# Designing a minibinder around an exposed tyrosine

A tyrosine on a helix is the most distinctive feature of this site: residues from both of the first two helices of the starting binder gather around it. The target is an integrase SAM-like N-terminal domain-containing protein from Fodinibius, and the binder is a minibinder of 93 residues. Everything described below, structures and effects alike, is a model's prediction: plausible, but not verified by experiment.

Target sequence: MGKSVLLSKIRTEIRRKEMSYYTEQTYIGWITRFIYYHNLEHPNNMGEQEVVEFLNYLVTDRDVPDFIQNQAQEAIQFLYRHVIGKPLSSLKGLIKGHTSHDYQSRSSNRKQQITPS

Starting binder sequence: SAKERADLLALLNPLAGALYEPEEPELAKAAEVLQHFLNESGKTVSEVKAAFKKRFPQLSPKRVDDFFRKLRKALKKYRKKMKAKGIPVAEND

Modelled complex:
């Protein structure tokens, strides 16, 4: 019902801040996923708990690293600060994705464990 | 150019997001965004993949290769749609 109006507002704010087409697509992509994750609930009716649930889902279910999770968080914080007008407070209970160094460590551990006897 | 370098780096973000989302709508969107960049830049998909690997060395090479395989398929689908509408697309693979 208000989804096309919301998307238009998001694009307007991104353009007002002179952000690139690619940043626009990144933010719209994450905001859309957030809304779909919560069964198309309007962001006005969601808050810190719903944001944490989605960001944790990315880690627990999709195994995203911290830089991807941070990207999603940035997009959703932009939504609430600049489009909704209600900046998010602390995100208690956030499970952080693994750091940029985890791939090499995880890969080495897997190779050492691939032939258990 | 400085703009082209900035656009390439910014492009890698929605692609990385799509790599971690297995659902078809996200892959189709990533293909659309990638094609937009190919049309404007003259860069190839291979060059974008190389930049992606350089930017995200922590990602498994197999996972990146599998993602770009799927992305190339989605790109062909998107190009077919655009050609049917008479919209030019660069086929820089």
């Amino acid at each position: 019902m208000g989804k096309s109006v919301l998307l238009s507002k998001i694009r307007t704010e991104i353009r007002r801040k002179e952000m690139s087409y690619y940043t626009e697509q990144t933010y719209i992509g994450w905001i859309t996923r957030f809304i779909y994750y919560h069964n198309l609930e309007h962001p006005n009716n969601m808050g810190e708990q719903e944001v944490v649930e989605f960001l944790n889902y990315l880690v627990t279910d999709r195994d995203v690293p911290d830089f991807i999770q941070n990207q999603a968080q940035e997009a959703i914080q932009f939504l609430y600060r600049h489009v909704i007008g209600k900046p998010l407070s602390s995100l208690k209970g956030l499970i952080k994705g693994h750091t940029s160094h985890d791939y090499q460590s995880r890969s080495s551990n897997r190779k050492q464990q691939i032939t258990p006897s | 150019s400085a703009k082209e370098r900035a656009d390439l780096l910014a492009l890698l973000n929605p692609l990385a997001g799509a790599l971690y989302e297995p659902e078809e709508p996200e892959l189709a969107k990533a293909a659309e965004v990638l094609q937009h960049f190919l049309n404007e830049s003259g860069k190839t998909v291979s060059e974008v993949k190389a930049a992606f690997k350089k930017r995200f060395p922590q990602l498994s090479p197999k996972r990146v290769d599998d993602f770009f395989r799927k992305l190339r398929k989605a790109l062909k689908k998107y190009r077919k749609k655009m050609k049917a509408k008479g919209i030019p697309v660069a086929e820089n693979d």

The tyrosine is Y22 of the target. In the starting model, binder residues D7, A10, L11, V33 and F37 all lay against it. Nearby, the target offers polar Q25 and Q71 and positively charged R33 and R62. Further along are V64, P65, F67 and I68, a more hydrophobic stretch met by binder residues Y20, F56 and Q58. Each trial below changed the current lead, the best design up to that point, and was compared with it.

## Trial 1: K29E

The first substitution was K29E, on the second helix of the binder. Predicted affinity was lower, so the current lead kept K29. The lysine had formed a hydrogen bond with the target's Q25, whereas E29 made no lasting contact with the target. Loss of that polar link probably contributed.

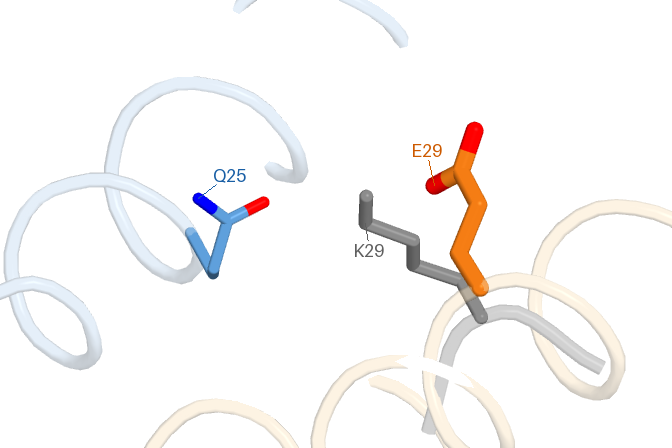
K29E on the binder, with the old side chain in gray, the new one in orange and target residue Q25 in blue. These views use one predicted model apiece and draw its polar contacts as dashes; the text follows the consensus of the predictions, so the two can differ.

## Trial 2: D7G/E26H

This trial joined D7G, on the binder's first helix, to E26H, on its second. The pair gave lower predicted affinity and was not kept. G7 has no side chain and only grazed the target's Y22, against which D7 had rested. H26 still lay against the target's R33, but without glutamate's negative charge, and the binder's K29 now sat near R11 of the target, a like charge. Either substitution could be responsible.

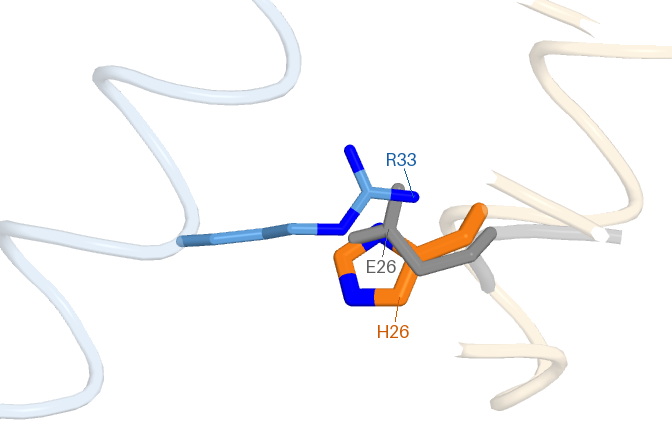
E26H on the binder, near target residue R33.

## Trial 3: V33D

V33D placed an acid on the binder's second helix, where valine had touched the target's Y22 and Q25. Predicted affinity was much lower, and V33 stayed in the lead. D33 kept its contact with Q25 but lost Y22, and the binder's K29 lost its hydrogen bond to Q25. A new hydrogen bond from the backbone of F37 to Y22 did not make up for this. A small charged group is likely a poor replacement for a hydrophobic one beside an aromatic ring.

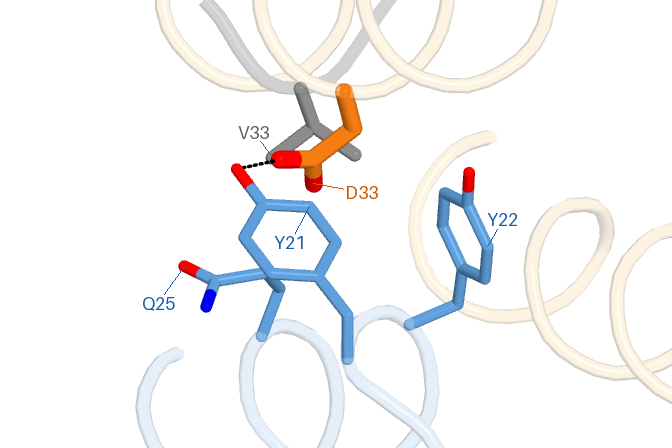
V33D on the binder, near target residues Y21, Y22 and Q25.

## Trial 4: Y20H

Y20H changed a residue near the end of the binder's first helix. Its predicted affinity was lower, leaving the current lead in place. H20 touched the same target residues as tyrosine had, V64, P65 and I68, but the salt bridge between the binder's E21 and the target's R62 disappeared. Histidine's smaller, more polar ring may also suit this hydrophobic patch less well.

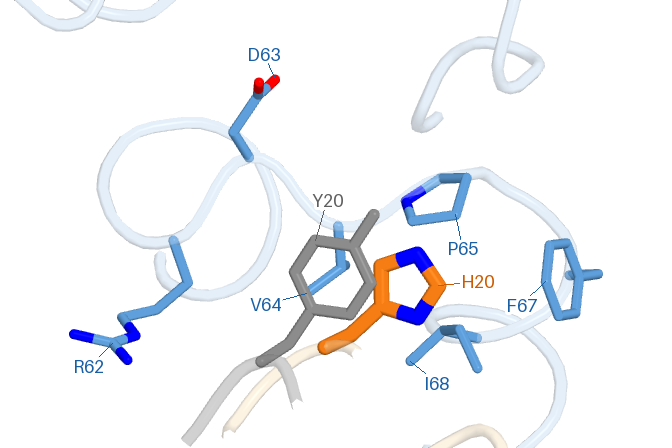
Y20H on the binder, near target residues R62, D63, V64, P65, F67 and I68.

## Trial 5: L11F

In L11F, an aromatic side chain replaced leucine on the binder's first helix. The result was much lower predicted affinity, and L11 was retained. The contacts do not explain it: F11 still lay against the target's Y22, the backbone of the binder's N13 gained a hydrogen bond to Q71, and P14 came up against T26.

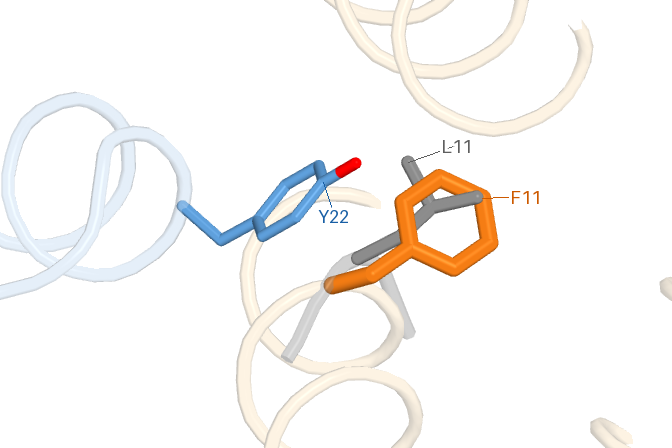
L11F on the binder, near target residue Y22.

## Trial 6: H36F/L59I

Two substitutions came together here: H36F on the second helix of the binder and L59I in a loop. Predicted affinity was much lower, and neither was carried forward. In the lead, H36 rested against the target's Y21 while L59 just reached Y103. The model could not place the variant reliably on the target, so its contacts cannot be compared, nor the blame divided.

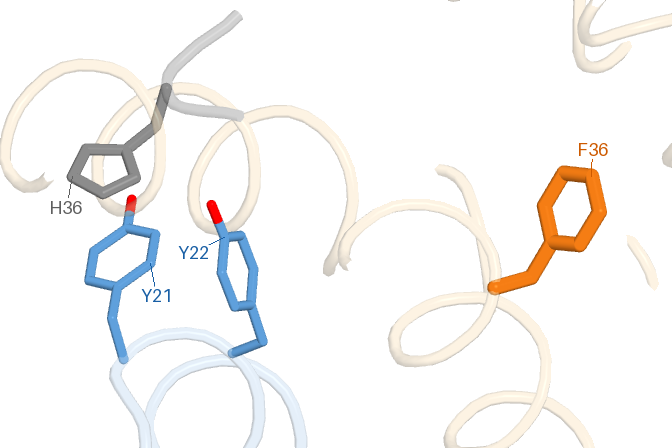
H36F on the binder, with the variant laid onto the earlier design's pose, near target residues Y21 and Y22.

## Trial 7: P14Y/L59Y

P14Y, on the binder's first helix, was paired with L59Y in the loop. This time predicted affinity was much higher, and both tyrosines entered the current lead. Proline had made only slight contact with the target's Y22 and T26; Y14 settled against Q25 and T26. Y59 lay against F67, where leucine had only brushed Y103. Around them, the backbones of binder residues N13 and F37 gained hydrogen bonds to Q71 and Y22, while Q58 reached Y103. The larger aromatic side chains probably helped by covering more of the target, but the pair was never separated, so neither can claim the gain.

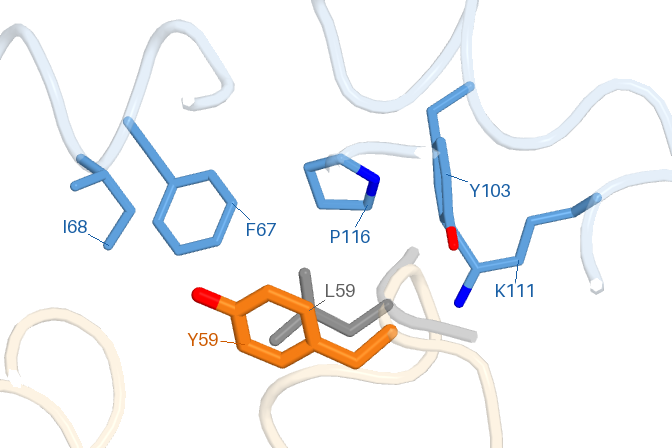
L59Y on the binder, near target residues F67, I68, Y103, K111 and P116.

## Trial 8: F56R/P57I

Next came F56R and P57I, neighbors in the binder's loop. Predicted affinity was lower, and the lead was unchanged. F56 had rested against the target's F67, a contact that R56 all but lost; P57 had only touched Q104 lightly, and I57 made no stable contact. A positive charge is a doubtful partner for phenylalanine in this setting, though the second substitution prevents a firm assignment.

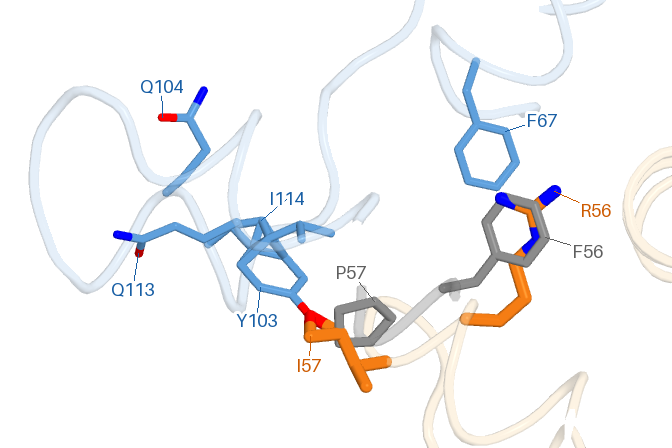
F56R and P57I on the binder, near target residues F67, Y103, Q104, Q113 and I114.

## Trial 9: E21F

E21F exchanged a charged loop residue of the binder for an aromatic one. Predicted affinity was higher, and F21 joined the current lead. E21 had lain against the target's R33 and formed a salt bridge with R62. F21 touched both arginines and W30 as well, while the binder's E23 took up a salt bridge with R62. An aromatic ring can favor both tryptophan and arginine, which may explain why the lost charge was affordable.

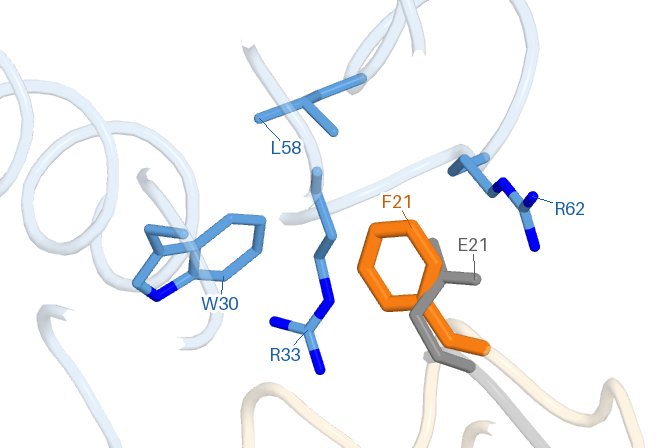
E21F on the binder, near target residues W30, R33, L58 and R62.

## Trial 10: A18E/P22E

Here two acids were introduced together: A18E on the first helix of the binder and P22E in the following loop. Predicted affinity was much lower, and both were dropped. In the lead, A18 lightly touched the target's R33 and P22 lightly touched R62. Opposite charges might seem suitable beside those arginines, yet the model found no dependable placement for the variant. Without one, the contacts give no explanation.

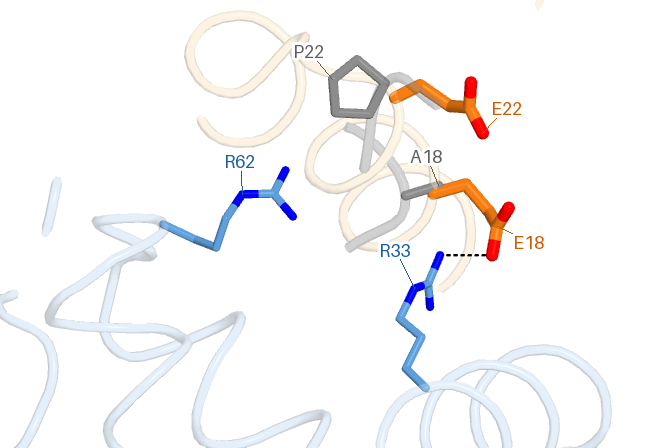
A18E and P22E on the binder, near target residues R33 and R62.

## Trial 11: F37L

F37L removed an aromatic ring from the binder's second helix. Predicted affinity was much lower, so F37 remained. It had lain against the target's Y22 and formed a backbone hydrogen bond with it; L37 held no lasting contact. The whole binder shifted, and its H36 also left Y22. Leucine, without a ring, is probably a weaker partner for the tyrosine at this position.

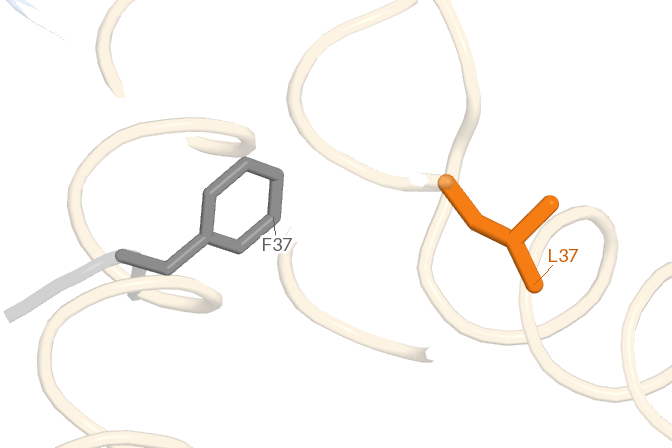
F37L on the binder, with the old binder laid onto the new pose and no target residue close enough to be drawn.

## Trial 12: Y20W

Y20W returned to the end of the binder's first helix with a larger aromatic. Predicted affinity was essentially unchanged, and the current lead kept tyrosine. W20 preserved the backbone hydrogen bond to the target's R62 and the contacts with D63, V64, P65 and I68; the binder's Q58 also regained F67. Another large, mostly hydrophobic ring seems able to do the same job.

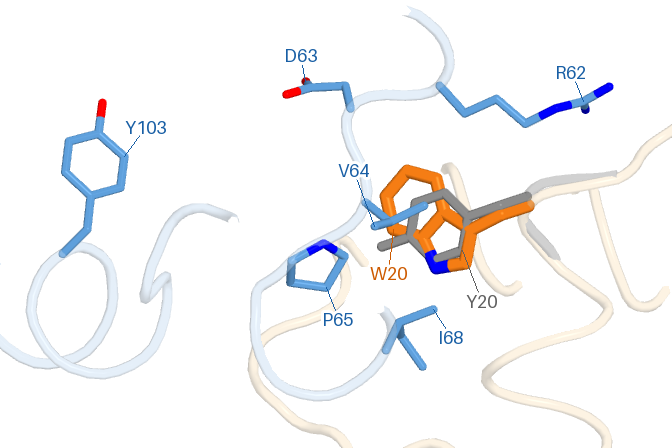
Y20W on the binder, near target residues R62, D63, V64, P65, I68 and Y103.

## Trial 13: D7V/A16I

D7V and A16I both enlarged the hydrophobic surface of the binder's first helix. Predicted affinity was much lower, and neither was adopted. V7 still met the target's Y22, and I16 rested against I68, which alanine had only grazed. But the binder shifted: A10 and L11 lost Y22, and N13 lost its backbone hydrogen bond to Q71. New contacts from A6 to Y22 and from L12 to F67 and I68 did not compensate. Added bulk may have disturbed the fit, though which substitution did so is unclear.

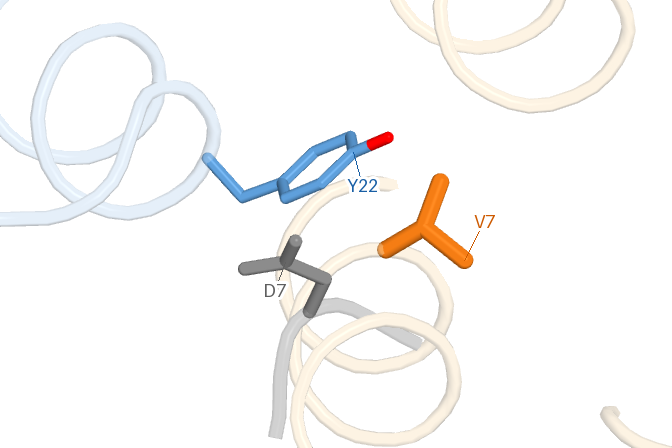
D7V on the binder, with the old binder laid onto the new pose, near target residue Y22.

## Trial 14: A16G

A16G trimmed the same helix position to glycine. It left predicted affinity essentially unchanged and was not carried forward. G16 still grazed the target's I68 but no longer F67. The binder's Y20 lost its contact with I68, while Q58 gained one with F67. Alanine's small side chain probably contributed little here.

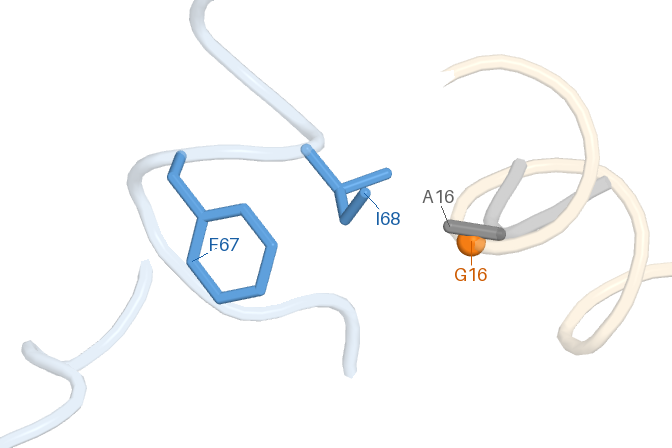
A16G on the binder, near target residues F67 and I68.

## Trial 15: N39D

N39D added a negative charge to the binder's second helix. Predicted affinity did not change appreciably, and N39 stayed. Neither side chain made lasting contact with the target, which fits the flat result.

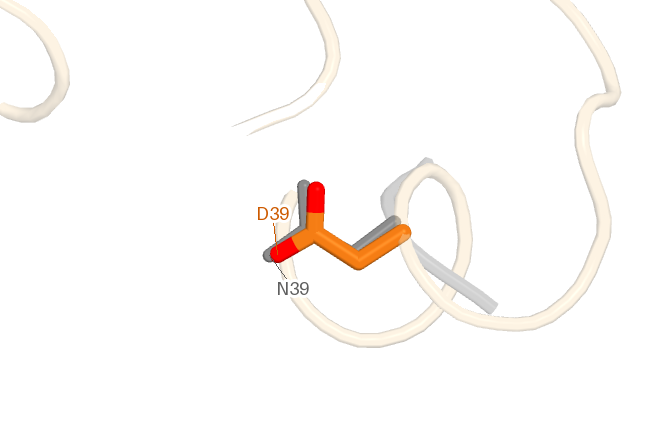
N39D on the binder, with no target residue close enough to be drawn.

## Trial 16: L11F/F56N

L11F reappeared, now joined by F56N in the loop and set in the newer lead. Predicted affinity was about the same, and the lead stood. F11 again lay against the target's Y22, while N56 only skimmed F67. The binder's A10 lost Y22, as did the backbone of F37. Why L11F was costly earlier but not here is unresolved: the surrounding binder had changed, and so had residue 56.

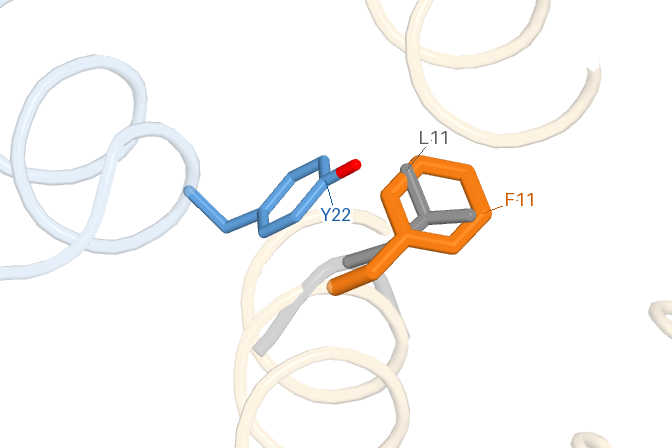
L11F on the binder, near target residue Y22.

## Trial 17: L11T/P22Y

L11T was combined with P22Y, in the loop after the first helix. Predicted affinity was lower, and both were set aside. T11 made only marginal contact with the target's Y22, and Y22 of the binder made no lasting contact with the target. New contacts from the binder's F21 to L58 and Q58 to F67 did not offset the change. Threonine's smaller, more polar side chain may have cost something, but the pairing leaves doubt.

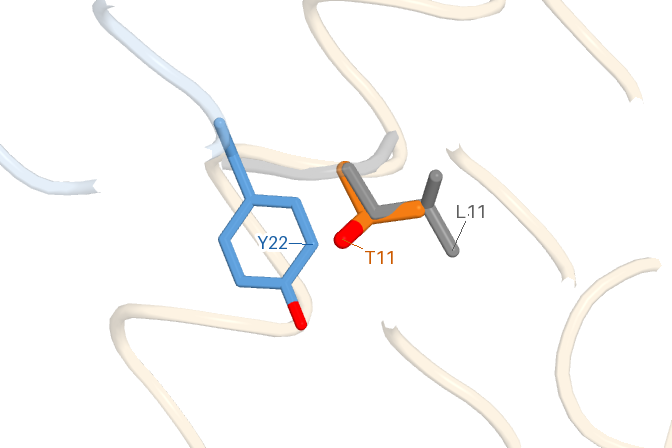
L11T on the binder, near target residue Y22.

## Trial 18: A18Y

A18Y put an aromatic side chain on the binder's first helix. Predicted affinity was essentially the same, so A18 was kept. Y18 lay against the target's R33, which alanine had only grazed, and the binder's F21 gained L58. Against this, the backbone of F37 lost its hydrogen bond to Y22. These changes may have balanced out.

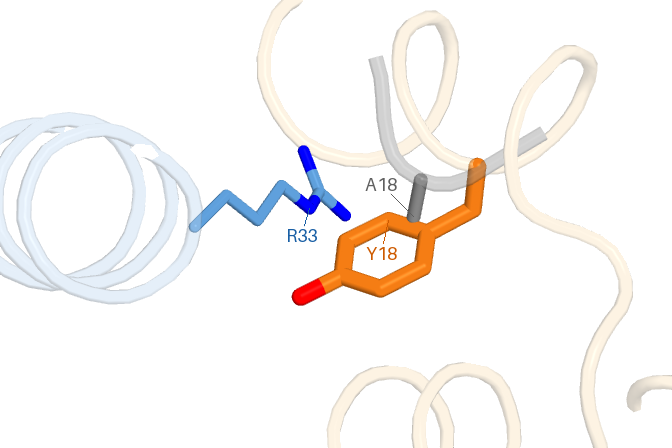
A18Y on the binder, near target residue R33.

## The final design

The best design overall carries P14Y, L59Y and E21F, and its predicted affinity is much higher than that of the starting binder.

Final binder sequence: SAKERADLLALLNYLAGALYFPEEPELAKAAEVLQHFLNESGKTVSEVKAAFKKRFPQYSPKRVDDFFRKLRKALKKYRKKMKAKGIPVAEND

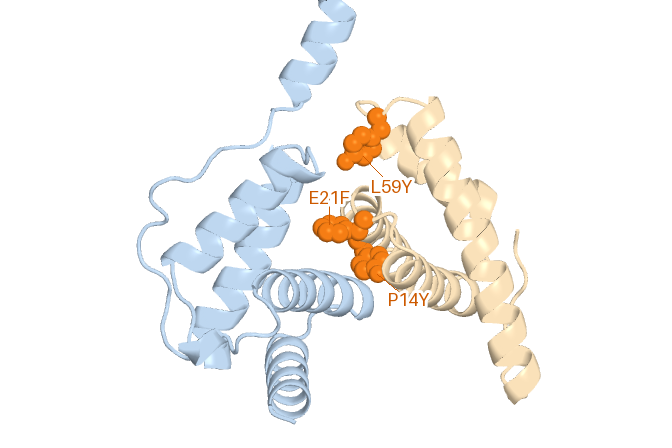
The whole final complex, with the target in pale blue, the binder in pale orange and the side chains that differ from the start as orange spheres.

## What this target wants from a binder

The predictions favor a binder that surrounds the target's Y22 with well-fitted, largely hydrophobic contacts. F37 is the clearest case: it should stay aromatic, since leucine was costly. V33 should stay hydrophobic and uncharged. Leucine at position 11 is a sound choice, but the evidence on phenylalanine there is mixed, and threonine was tried only alongside another substitution. K29 is worth keeping for its hydrogen bond to the target's Q25.

Near the target's V64, P65 and I68, position 20 favors a large aromatic: tyrosine and tryptophan scored alike, and histidine did worse. At position 21, phenylalanine beside the target's W30, R33 and R62 outdid glutamate, with E23 supplying a salt bridge to R62. Tyrosines at 14 and 59 are favored as a pair, their separate value unknown.

Some cautions are less certain. Arginine at 56, near the target's F67, came with a loss, but P57 had changed too; asparagine there, combined with L11F, was neutral. The paired acids at 18 and 22 fared badly, so arginines nearby do not guarantee that a negative charge will help. Position 16 accepted glycine, while isoleucine there was tested only with D7V, in a variant that shifted and lost predicted affinity. Positions 18 and 39 tolerated the single substitutions tried, tyrosine and aspartate, without benefit.